Researcher: How does a nanobody grip a helical surface where small hydrophobic side chains lie among arginines, aspartates and amides? It has to cover the greasy parts without stranding the charges. The target is a TetR transcriptional regulator from Micrococcales with a CgmR-like C-terminal domain, and the sequence may cover just one domain.

Target: MNRIIDRWEADLHTRASTDAEPIDKLRAYVDYALNGDFDSSDLALLADVNLRERLSALWAERLTPWLGTDIDTDPASRASLRAARLLADGAWFNAALGIPTVRDDERSVLRAIALQLVNEGDPQ

Starting nanobody: QVQLAETGGGLVQPGGARTLSCAASESILKFMIMGWYRQAPGKPRELVAEIDINGTKYYGDSLKGRFTISRDNAANTVNLQMNNLAPEDTALYYCNAIKTVDGQGYQYWGQGTQVTVSS

Modeller: Every structure and binding outcome here is a computational prediction, not a measurement. Numbering runs sequentially along each chain, with no antibody scheme.

At the start, the binder's M32 and I33 in CDR1 and I98, T100 and Q107 in CDR3 cover a target helix from S108 to Q116. In CDR2, E50 and D52 form salt bridges with the target's R111, while Y58 reaches its D31, N35 and R111. Each mutant is compared with the parent sequence, meaning the best design so far.

Researcher: What happens with N54Y in CDR2 and V101R in CDR3?

Modeller: The pair is predicted to be beneficial and enters the parent sequence. N54 only grazes the target's R27 and L115, whereas the longer tyrosine rests against both and hydrogen-bonds to its N119. V101 brushes the target's Q116, and R101 finds no lasting partner. The new contacts point toward tyrosine, but neither mutation is tested alone.

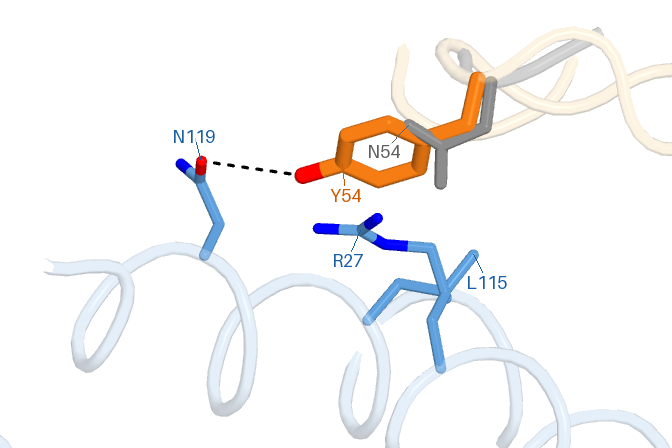
N54Y beside the target's R27, L115 and N119, with the old side chain gray, the new one orange and target residues blue. Only one of the repeated predictions is pictured each time, with dashes for its possible hydrogen bonds; a bond that most other predictions lack is treated as absent in the text.

Researcher: And Y58Q, in CDR2?

Modeller: Predicted affinity is higher, so Q58 is carried forward. Glutamine keeps tyrosine's contact with the target's N35 but gives up D31 and R111, and the binder's T56 now settles against D31. A smaller polar side chain may let the loop sit better on this polar patch.

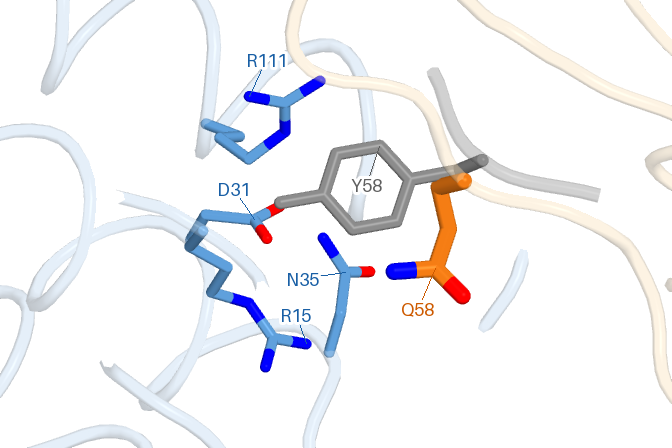
Y58Q with the target's D31, N35 and R111.

Researcher: What about D52E in CDR2 with G103S in CDR3?

Modeller: This mutant is predicted to be strongly deleterious. No reliable binding pose emerges, so its contacts are unknown. In the parent sequence, D52 pairs with the target's R111 and touches L115, while G103 skims I113. Glutamate's extra length could misplace the charge, or serine could disturb a turn that needs glycine.

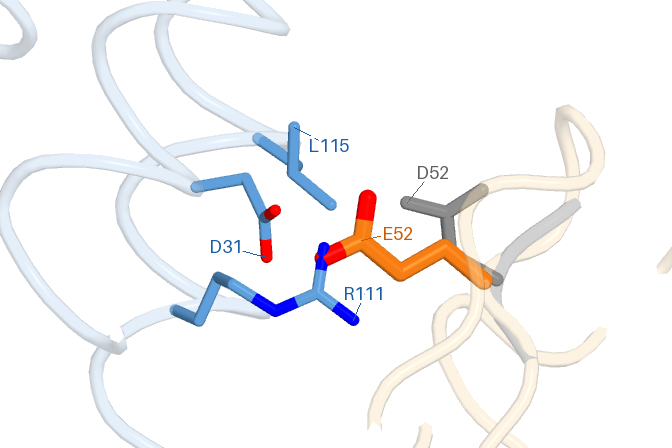
D52E laid onto the parent's pose, near the target's D31, R111 and L115.

Researcher: How does I33V in CDR1 fare?

Modeller: Predicted affinity falls. Isoleucine lies against the target's R111 and A112, but valine, a carbon shorter, reaches only A112. The binder's T56 also loses the target's D31. Isoleucine probably helps by covering the hydrocarbon stem of the arginine, and it stays.

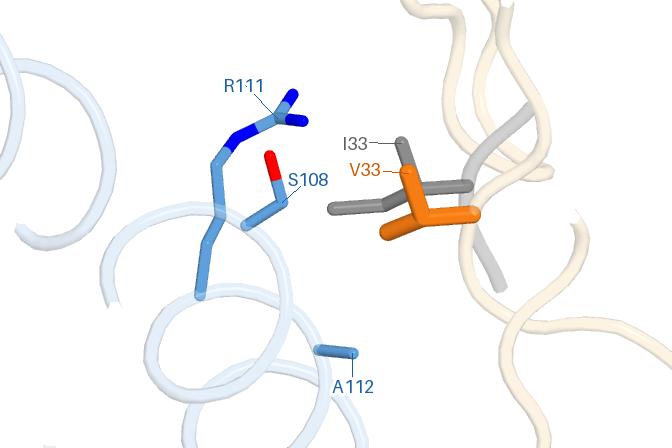
I33V with the target's S108, R111 and A112.

Researcher: Suppose CDR3 takes D102E, G103F and Q107T together?

Modeller: Predicted affinity is far lower, and the model cannot place the nanobody with confidence. In the parent sequence, D102 has no consistent target contact, G103 has very little, and Q107 leans on the target's V109. Shortening Q107 or distorting the loop could each contribute.

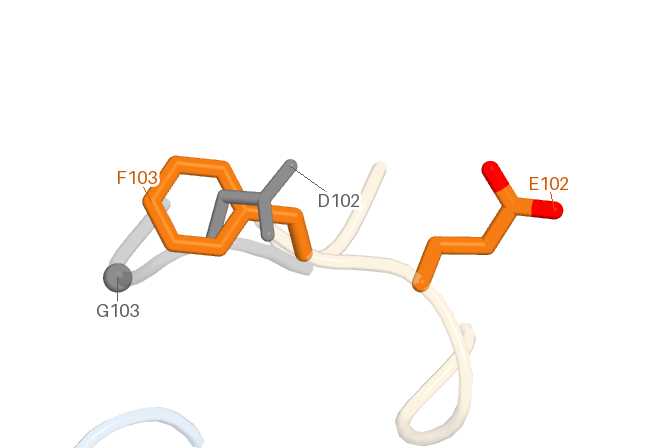
G103F and D102E laid onto the parent's pose, with no target residue close enough to draw.

Researcher: What do I33L in CDR1 and G103A in CDR3 do?

Modeller: They are predicted to be strongly deleterious, leaving no dependable pose. Leucine branches differently from isoleucine and may fit poorly against the target's R111 and A112. Alanine adds only a methyl group, but restricts the backbone angles open to glycine. Either could be responsible.

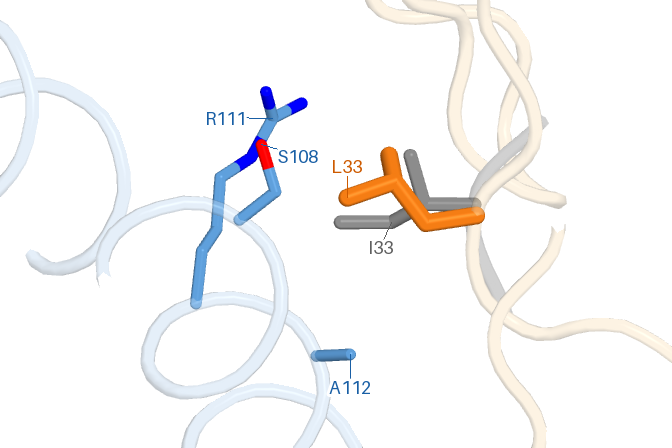
I33L beside the target's S108, R111 and A112.

Researcher: And Q58N in CDR2, combined with D102E and G103F?

Modeller: Predicted affinity drops sharply, with the pose unresolved. Q58N shortens the side chain that meets the target's N35. However, D102E and G103F now appear in failing mutants both with and without the binder's Q107, which casts suspicion on that pair.

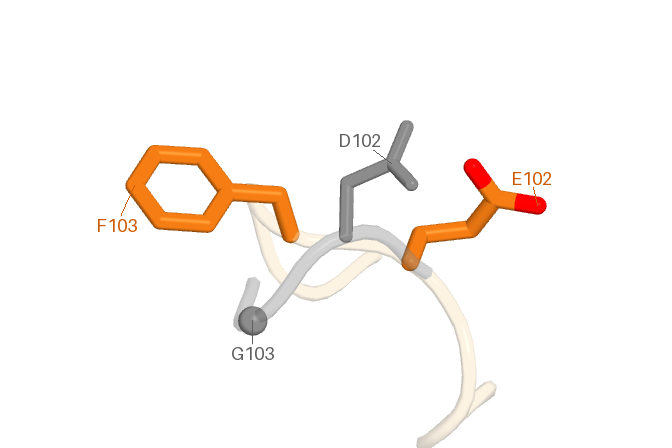
G103F and D102E superimposed on the parent's pose, with no target residue within drawing range.

Researcher: What comes of Y54N and T56G, both in CDR2?

Modeller: The combination is predicted to be neutral, and the parent sequence stands. Asparagine keeps tyrosine's packing and current hydrogen bond with the target's R27, but loses N119. Glycine gives up threonine's contact with the target's D31 and just brushes R111. Meanwhile, the binder's Q58 gains contact with R111, and its D52 comes near the like-charged D31. These shifts may offset each other, but tyrosine looks dispensable.

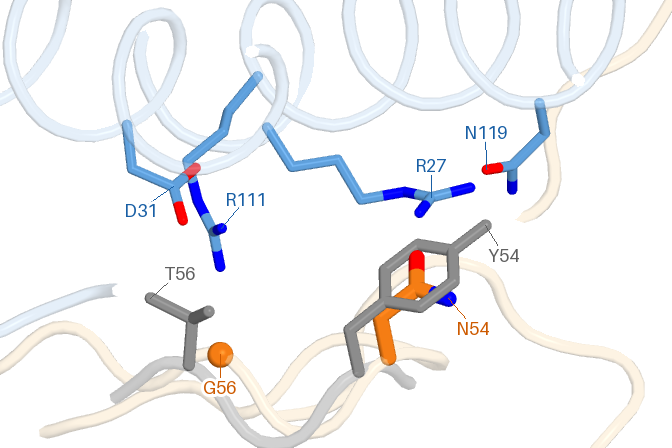
Y54N and T56G with the target's R27, D31, R111 and N119.

Researcher: How about D52S and Y54L in CDR2, plus G103W in CDR3?

Modeller: The prediction is strongly deleterious, without a credible pose. Serine cannot form a salt bridge to the target's R111, leucine cannot make side-chain hydrogen bonds to its R27 or N119, and tryptophan adds great bulk to the loop. Their effects cannot be separated.

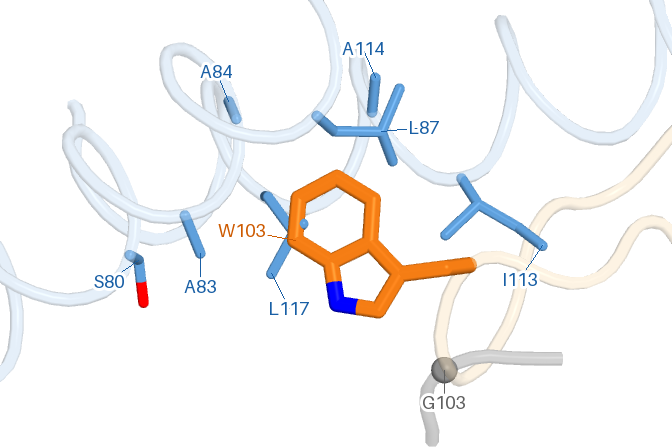
G103W laid onto the parent's pose, near target residues including A83, L87, I113 and L117.

Researcher: What does D52V do by itself?

Modeller: It lowers predicted affinity and is not kept. Valine still touches the target's L115 but loses both the packing and the salt bridge with R111. A new hydrogen bond from the binder's Q58 to the target's N35 does not make up the difference. This suggests the charge pair is useful, although a pose survives without it.

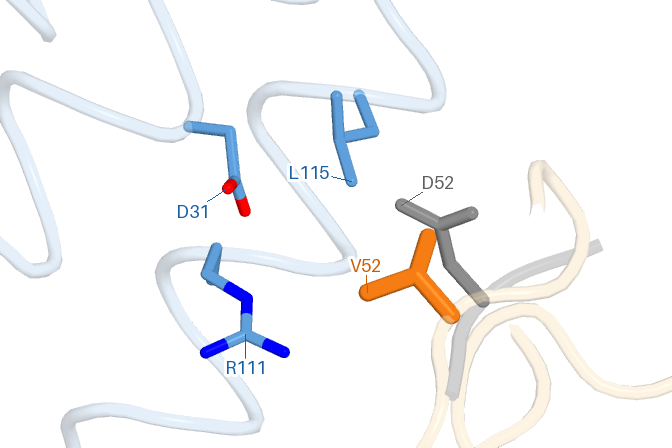
D52V with the target's D31, R111 and L115.

Researcher: And E50N with D52E, in the same loop?

Modeller: Predicted affinity is much lower, and no trustworthy pose is found. In the parent sequence, E50 hydrogen-bonds to the target's S108 and joins D52 in pairing with R111. This mutant removes one negative charge and lengthens the other's side chain, plausibly spoiling the arrangement around that arginine.

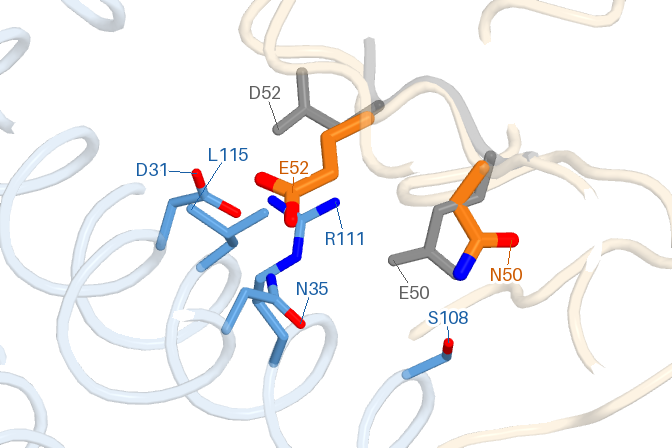
D52E and E50N laid onto the parent's pose, near the target's S108, R111 and L115.

Researcher: What of I33L, E50I and I98V, one in each CDR?

Modeller: Together they are predicted to be strongly deleterious, and the binding position is uncertain. E50I removes a partner for the target's S108 and R111. I98V trims the side chain covering its S108, V109 and A112, while I33L reshapes the one beside R111 and A112. All face the same stretch of helix, so no single culprit stands out.

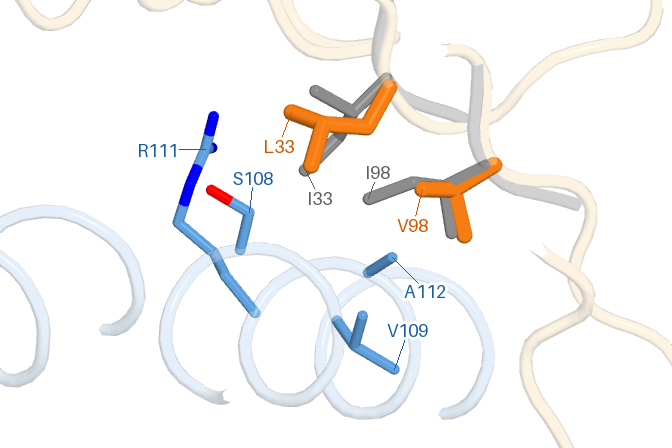
I98V and I33L laid onto the parent's pose, with the target's S108, V109, R111 and A112.

Researcher: Where do D52N and Y54H in CDR2, with G105S in CDR3, lead?

Modeller: To far lower predicted affinity, with no convincing pose. Asparagine has aspartate's shape but lacks its charge for the target's R111. Histidine shortens the ring that reaches the target's R27 and N119, and serine replaces a glycine that skims V109 and I113. Since D52V loses the charge yet retains a pose, charge alone seems an incomplete explanation.

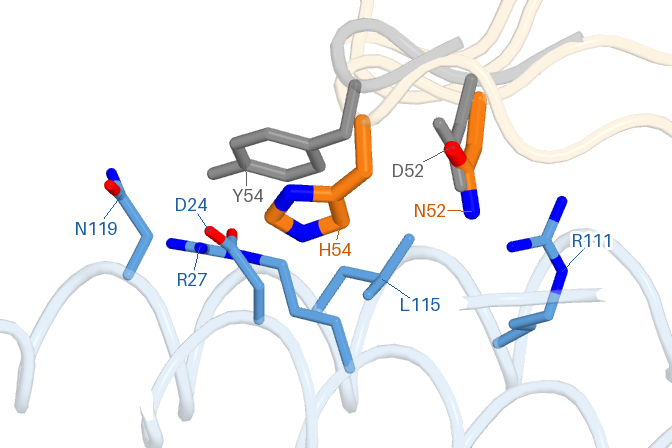
Y54H and D52N laid onto the parent's pose, near the target's R27, R111, L115 and N119.

Researcher: What about Y54N and Q58N in CDR2, with R101K in CDR3?

Modeller: Predicted affinity is essentially unchanged, so the parent sequence stays. N54 rests on the target's R27 but lacks tyrosine's hydrogen bonds. N58 keeps the contact with the target's N35 and adds a hydrogen bond to D31. K101 grazes the target's Q116, where arginine had no stable partner. Asparagine appears tolerated at both CDR2 positions.

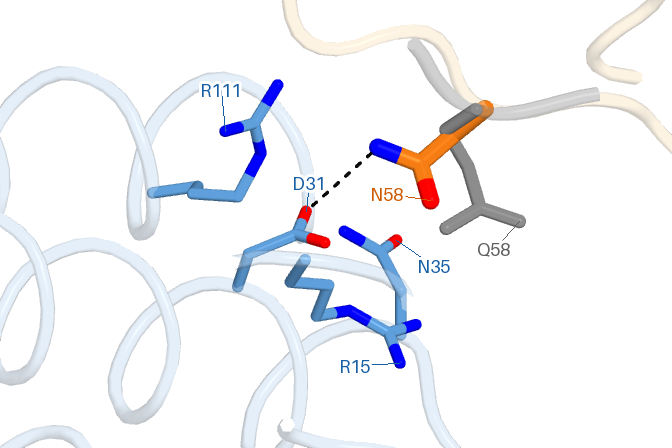
Q58N with the target's D31, N35 and R111.

Researcher: And T56R and Q58N in CDR2, with Q104K in CDR3?

Modeller: This mutant is predicted to be beneficial and becomes the parent sequence. Threonine touches only the target's D31. Arginine stretches across its R15, R27, A28 and D31, forms a salt bridge with D24, and hydrogen-bonds to the backbone of R15 and D24. N58 again bonds to the target's D31 and touches N35, while K104, like glutamine, hardly meets I113. Arginine's reach and charge make it the likeliest contributor, though it is not isolated here.

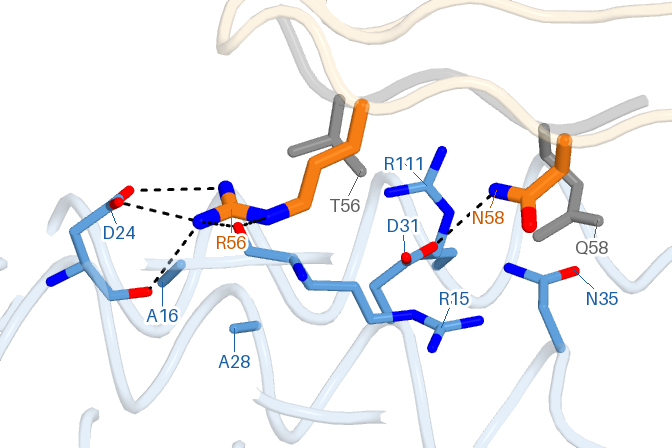
T56R and Q58N with the target's R15, D24, A28, D31 and N35.

Researcher: What does R56Y do at that CDR2 position?

Modeller: It is predicted to be deleterious, so arginine stays. Tyrosine still lies against the target's R15, R27 and A28 and bonds to the D24 backbone. It loses the D24 salt bridge, the R15 backbone bond and the D31 contact, although the binder's Y54 gains L115. Bulk apparently cannot replace a positive group that donates several hydrogen bonds.

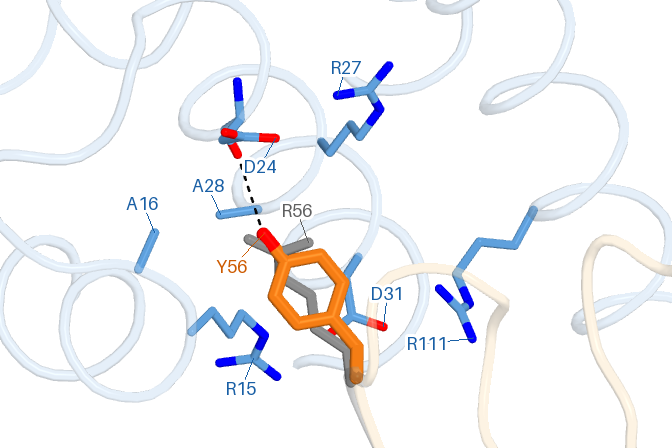
R56Y with the target's R15, D24, R27, A28 and D31.

Researcher: Which design comes out best overall?

Modeller: The one carrying N54Y, T56R, Y58N, V101R and Q104K. Its predicted affinity is far higher than at the start, and its modelled interface is moderately confident.

Final nanobody: QVQLAETGGGLVQPGGARTLSCAASESILKFMIMGWYRQAPGKPRELVAEIDIYGRKNYGDSLKGRFTISRDNAANTVNLQMNNLAPEDTALYYCNAIKTRDGKGYQYWGQGTQVTVSS

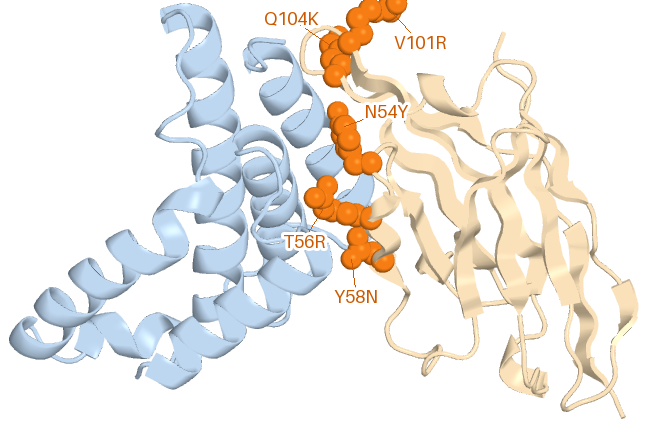
The final complex, with the target pale blue, the binder pale orange and side chains that differ from the start as orange spheres.

Researcher: So what does this target want from a binder?

Modeller: The predictions favor hydrophobic cover on the helix around the target's A112, supplied by the binder's M32, I33, I98 and T100, with isoleucine preferred to valine at 33. The target's R111 is met by the acidic E50 and D52, and its S108 by hydrogen bonds from E50 and framework Y37. Of these binder positions, only 33 and 52 are tested singly.

Toward the target's D24, D31 and N35, the predictions favor arginine at binder position 56 and an amide at 58. Position 54 accepts tyrosine or asparagine against the target's R27.

They argue against tyrosine at 56 or 58, shortening I33, and disturbing the acidic pair. Keeping the binder's G103 also looks prudent: every mutant replacing it has far lower predicted affinity, though each carries other mutations too.